# Fitting a minibinder to a Cannabaceae LRR protein

The starting design is a 63-residue minibinder that lays its helix and strands against the N-terminal helices of a leucine-rich repeat (LRR) domain-containing protein from Cannabaceae. Its loops reach the target's repeat strands, and its helix also meets a loop near the target's C-terminus.

Target sequence: MAETFLGPVIQKLVDLLAEEVNLLKGVHKEAKSLKDDLNSYGCVKIHEGVQSLEELQTLTFVEAYDDGVDFVKELGKLMKLETLGLGKVTAEMVKDLGISIGKMNHLEELFINSIKEEEILDFNCILSPPRSLRFLSLRCRLEVLPKWISTLQNLRGLTLRFTRLTDEPLKYLKGLPNLTFIRLFQAYDGEELHFEEGGFQKLKEVLLGKLARLKVVKIDRGALPLLELFQVEACLLMQEIPSNIEHLPSLKSLQIKDMPKEFVAGLQPNGGLHYSKIKHVPSVSIQYKHGGWTTFLSYKLGEPDLLQRLQ

Starting design: MFEFELAGVEISVDGDELTVKVRDKKQLPAIDRFIEWLEEQDNAEYVFDPQTEELTVWRRKLN

The predicted pose of the binder on its target:
Amino acid sequence: MAETFLGPVIQKLVDLLAEEVNLLKGVHKEAKSLKDDLNSYGCVKIHEGVQSLEELQTLTFVEAYDDGVDFVKELGKLMKLETLGLGKVTAEMVKDLGISIGKMNHLEELFINSIKEEEILDFNCILSPPRSLRFLSLRCRLEVLPKWISTLQNLRGLTLRFTRLTDEPLKYLKGLPNLTFIRLFQAYDGEELHFEEGGFQKLKEVLLGKLARLKVVKIDRGALPLLELFQVEACLLMQEIPSNIEHLPSLKSLQIKDMPKEFVAGLQPNGGLHYSKIKHVPSVSIQYKHGGWTTFLSYKLGEPDLLQRLQ
Amino acid sequence: MFEFELAGVEISVDGDELTVKVRDKKQLPAIDRFIEWLEEQDNAEYVFDPQTEELTVWRRKLN
């Protein structure tokens, strides 16, 4: 009866609740009882028996570091995997992980988190890239974007986190025929991102976050014909909306999170230099994080509380 | 559907969706760390409503 996705998610929640209770003292018994109840859901054992689960299609939320290289080599026996999610991946595991992934001819979703933000994982050496991928998430330092990513004809979603690329990734990704979603979070250290006409023909959602040196998003006239959502978060040197945003025919939502006051002030109905360029967008939301993820302030354009905050 | 309460937090599971209702605000720091972890999990999506202090989590759909 186990849910292969939710079991580990609930376990993480329980662990964090127990940790908080230990700081407050007195609830350890309740956390233990919950862990016992969650074990009755049944979770897939992936220890020494992973190779005996050759029919397995989904393996996520697994940390690789204990017997790292041997564990990632044994994964290559799971040739029917459609979804693989691994955490705590180290640079020394990458060669053997690449070999194992090359045996997974049905792999549609791949999620790789390095052991730490600064860990450089060089996936350029993968000889047999997972051509059936529909979603790829890389949360690791990359110095260059692996060349094979641009060849993934079925790719629909791409997330790059902490990759801190120096070369603009969009020029290598623009030809992906089915890409509908891209997230770049601390992914690129350059000053400009350029969405060229003719590229990204099916892209519906663009999420840009914590791009520390980004100053300009340039959108060619006629680019991004199907874009529905543009989100920008904490890009602190970006003072203006993307060029030609008023000409995006499908844009439904503009989400602005933790952006500079000058950026937000330029969008206001009274006096905002750029308001006329986004007044047609059905949903424009402005959010500022206040103390954490559970506390944030959300505003609509022109709201009195927002205008006061911008002063 | 599976429902239970732990440490002032109501947890319910319905299919592939997890709902978390914060009843004891002393647990908001734990929920904050949980959301931070969820942000690192690109196979998960979530919505948190700060007024109701309710968190919903589900698997990202691949279509």

All structures here are predicted, and every outcome comes from scoring their interfaces, not from measurement. Each step mutates the working design, the best one so far.

## The binder's loops and helix

What happens with N43→Q/L62→F, both in binder loops? The pair is predicted to strengthen binding and enters the working design. The longer Q43 keeps target F5 and F111 and also reaches T60 and F61. F62 stays against target F135, trading E109 and R134 for R156, G157 and F181. Both larger side chains plausibly cover more surface, though neither can be credited alone.

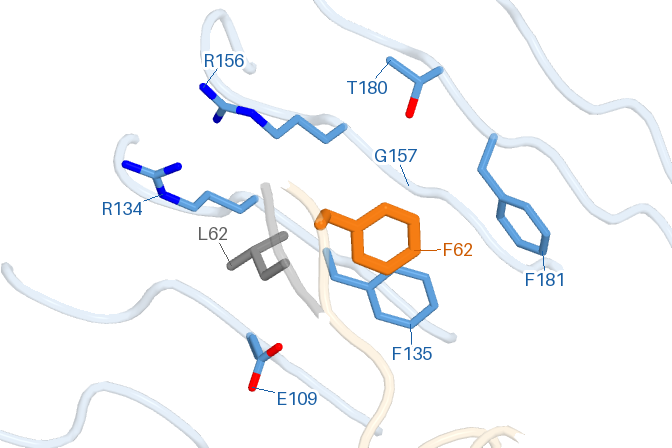
Binder L62→F, with the old side chain gray, the new one orange, and target residues including F135, R156 and F181 blue. Dashes in these pictures mark polar contacts in a single prediction; the discussion ignores those that don't recur across predictions.

How does D16→A/A30→G, in a loop and the helix, fare? It ranks far lower. Position 16 only grazes target L6 either way. A30, however, nestles against target L16, L17 and E20, and glycine keeps little of that contact. Losing a well-seated methyl group and loosening the helix are likely costs, although D16 may matter too.

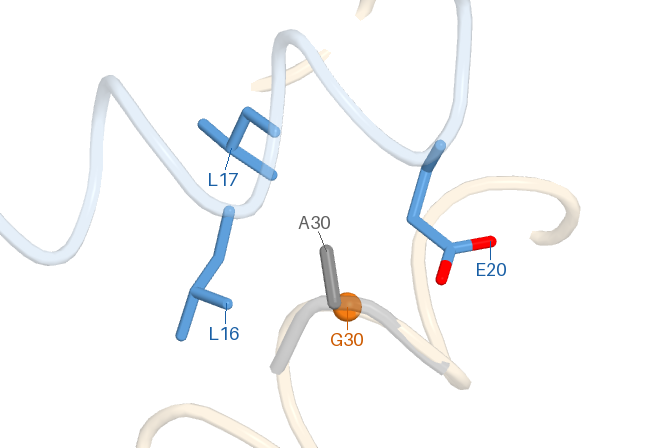
Binder A30→G beside target L16, L17 and E20.

What about W37→F/Q43→V, in the helix and the loop after it? The result is inferior by the score. W37 spans target V9, K12 and F61, whereas the smaller phenylalanine misses V9. Valine at 43 lets go of target T60. Shorter reach at either position could explain the drop.

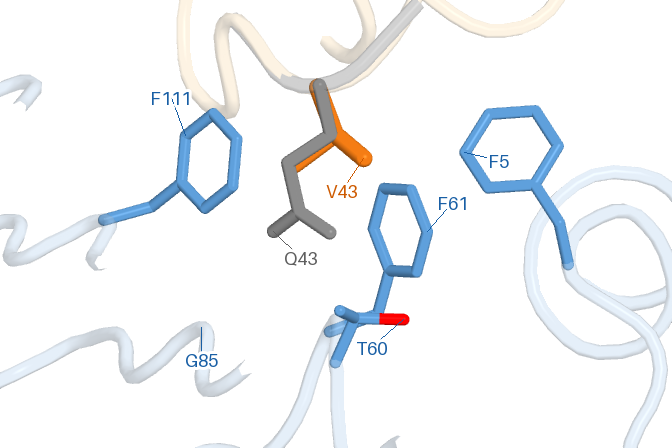
Binder Q43→V near target F5, T60, F61 and F111.

Where does I11→P/R59→W, in the second strand and a loop, land? It ranks lower. Proline nearly loses the hold I11 has on target L13, and it generally suits strands poorly. W59 lies against target F5, T83 and F111 and hydrogen-bonds to E109, but gives up arginine's salt bridge to E109 and hydrogen bond to T83. The added aromatic surface apparently does not cover the combined losses.

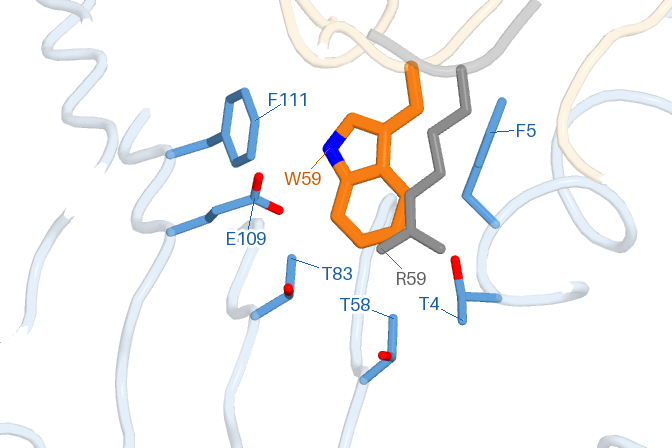
Binder R59→W among target F5, T83, E109 and F111.

## Around the target's N-terminal helices

Does R33→K/Y46→G, in the helix and fourth strand, change anything? It is predicted to weaken binding. Lysine keeps the positive charge and the contact with target L16, but not the salt bridge to E20, so charge alone seems insufficient. Y46 only brushes target W293, yet glycine removes that touch and may also destabilize the strand.

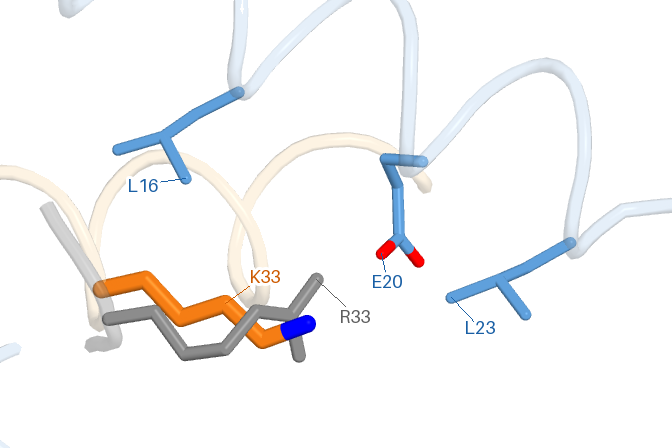
Binder R33→K alongside target L16, E20 and L23.

What comes of K26→Y/L28→S, early in the helix? The rank is about the same, and the working design stays as it is. Position 26 loses a faint contact with target E20, while position 28 leaves target T294 and just skims E20. These side chains appear to contribute little here.

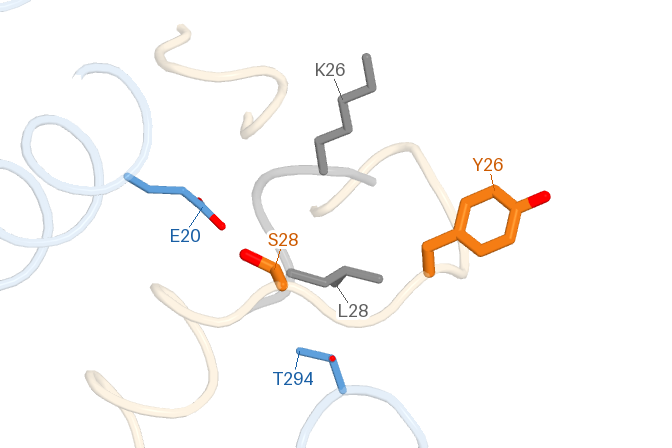
Binder K26→Y/L28→S with target E20 and T294.

And L6→A/Q43→L, in the first strand and a loop? This variant is inferior by the score. Binder L6 sits among target V14, L17, V27, E30 and A31, whereas alanine manages only a light touch on L34. L43 keeps the same target neighbors as glutamine. The contacts therefore point toward the emptied hydrophobic site at 6, without isolating it.

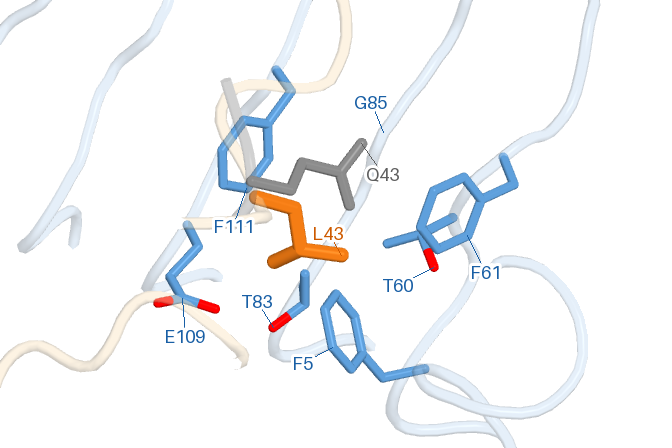
Binder Q43→L next to target F5, T60, F61 and F111.

How does L18→Y/K26→E, in the third strand and the helix, compare? It ranks lower. Y18 retains target L6 and I10 and adds V9, while position 26 remains at the fringe of target E20. These contacts do not readily explain the result. Elsewhere, binder F4 loses target L34 and binder L6 loses target E30, perhaps because the bulkier ring shifts the sheet.

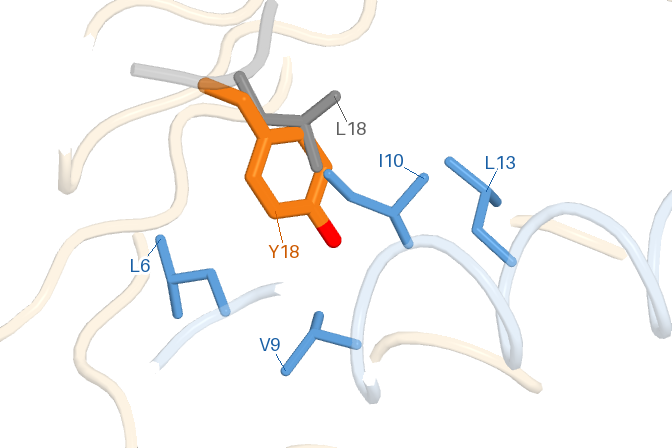
Binder L18→Y amid target L6, V9, I10 and L13.

## The binder's sheet and the target's repeats and C-terminal loop

What is the effect of I31→F/D42→Y, in the helix and the following loop? Predicted binding weakens greatly. I31 rests on target T294, but phenylalanine finds no lasting partner. Y42 meets target F111 and S137 without aspartate's hydrogen bonds to S137 and T159. That polar patch, flanked by arginines, probably suits a small acid better, and either ring may be too bulky.

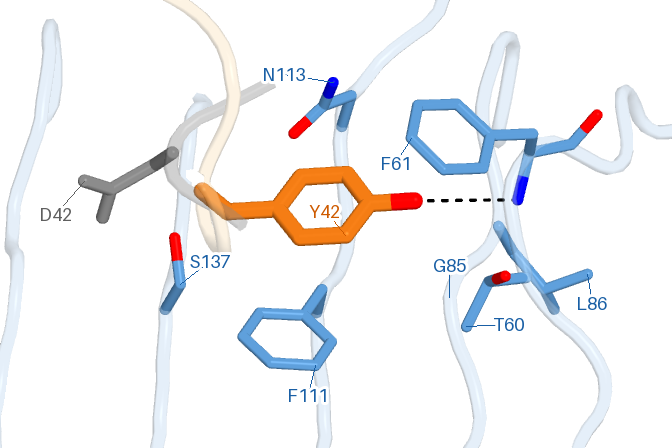
Binder D42→Y with target F61, F111, N113 and S137.

Which way does V13→Y/D16→F, in the second strand and its adjoining loop, move the design? It ranks far lower. Position 13 swaps target I10 for L6, and position 16 loses its faint touch on target L6. Farther off, binder Q43 parts from target F5. The rings may disturb how the binder sits, or the loop may need its aspartate, but the contacts alone hardly explain so large a fall.

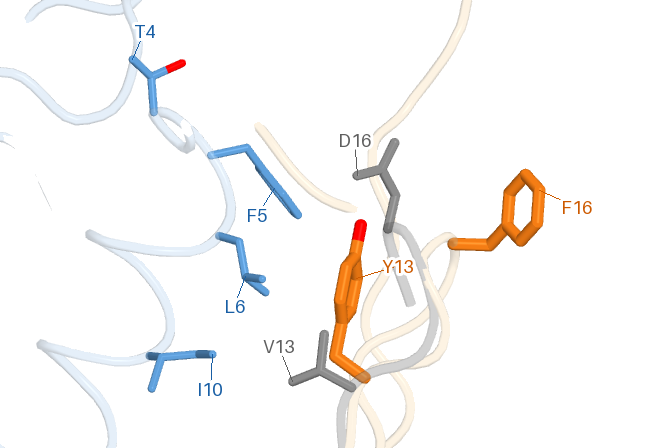
Binder V13→Y/D16→F near target F5, L6 and I10.

What follows from D32→N/F48→Y, in the helix and fourth strand? The result is superior by the score and becomes the working design. N32 keeps the hydrogen bond to the backbone of target W293 and now leans on that residue, but loses G292 and T294. Y48 touches target T294 as phenylalanine does. With little gained locally, the benefit may come from a subtle reseating: the backbones of binder E40 and Q41 gain hydrogen bonds to target R139 and N113. Those bonds also appear in lower-ranked variants, however, so they cannot be the whole explanation.

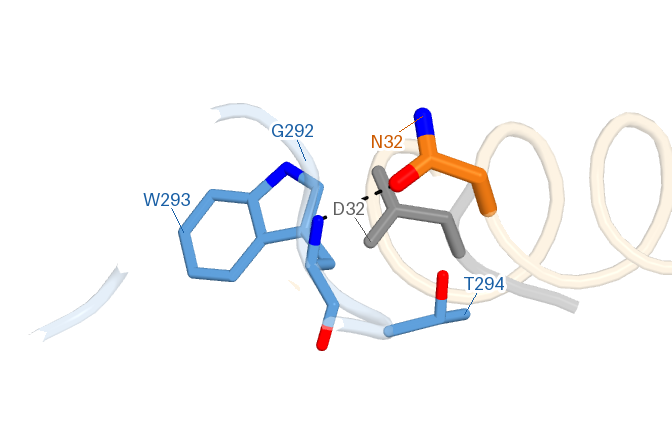
Binder D32→N beside target G292, W293 and T294.

## The helix's second half and nearby loops

How does the updated design take E5→N/E39→G, in the first strand and the helix? It is far inferior by the score. Position 5 goes from no stable contact to grazing target E30. E39 forms a salt bridge with target R161 and lies against W293, whereas glycine offers only a backbone hydrogen bond to R161. The missing side chain and a more flexible helix are the likelier causes.

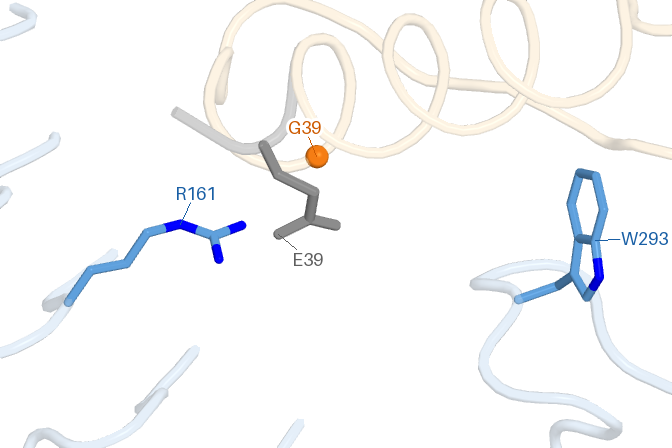
Binder E39→G with target R161 and W293.

What do the loop mutations Q43→V/R60→L do? They are predicted to weaken binding sharply. In this working design, Q43 hydrogen-bonds to the backbone of target F61, which valine's side chain cannot do. L60 moves from target F181 to F135 and forfeits the salt bridge to E205. Removing a positive charge near target R183 apparently does not make up for these losses.

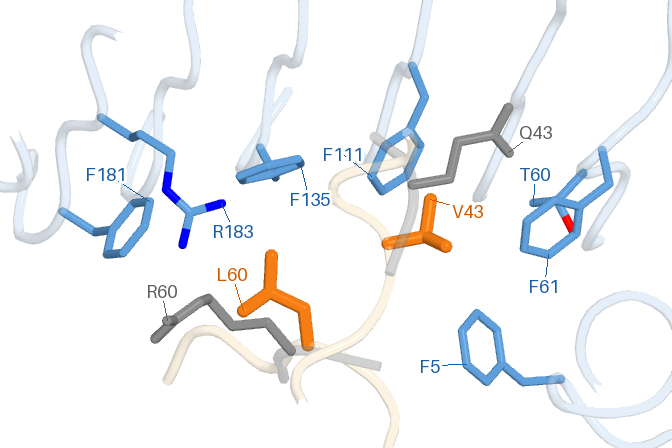
Binder Q43→V/R60→L among target F61, F111, F135, F181 and R183.

Where does F34→Y/Q41→M, both in the helix, rank? Far lower, although the contacts change little. M41 preserves glutamine's contacts with target F61 and N113. Y34 keeps target V9, K12, L13 and L16, and even adds a hydrogen bond to the V9 backbone. Burying a hydroxyl in this largely nonpolar site may be costly, and binder D42 also loses its salt bridge to target R161.

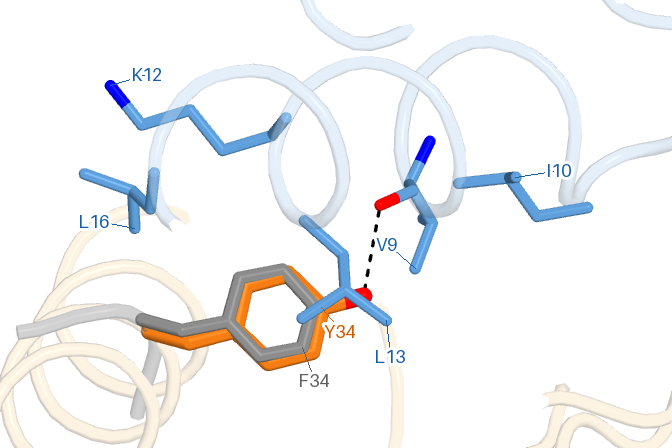
Binder F34→Y against target V9, K12, L13 and L16.

## The whole interface

The best design carries D32→N/N43→Q/F48→Y/L62→F. It ranks far higher than the start, and its interface is predicted with confidence.

Final design: MFEFELAGVEISVDGDELTVKVRDKKQLPAINRFIEWLEEQDQAEYVYDPQTEELTVWRRKFN

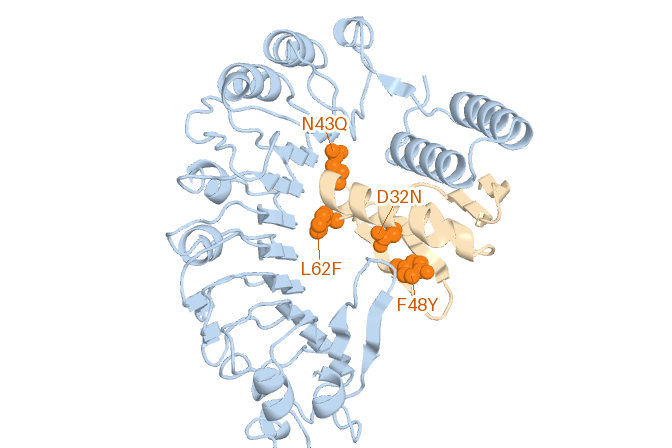
The final complex, with the target pale blue, the binder pale orange, and side chains that differ from the start as orange spheres.

Against the target's N-terminal helices, the predictions favor a closely fitted hydrophobic face: aliphatic binder residues at 6, 11, 13 and 18, alanine at 30, phenylalanine at 34 and tryptophan at 37, with R33 pairing with target E20. At the target's C-terminal loop, they favor binder I31 and the N32 and Y48 pair.

Along the repeats, they favor matched polar groups: binder acids at 39 and 42 facing target R161, glutamine at 43 reaching the target F61 backbone, and arginines at 59 and 60 facing target E109 and E205. An aromatic ring at 62 covers target F135 and F181.

Because the mutations come in pairs, each single-position preference is an inference. Taken together, the predictions argue against glycine in the helix, proline or glycine in strands, trimming well-seated hydrophobic side chains, breaking salt bridges, and adding bulk at binder positions 13, 18, 31, 34 or 42.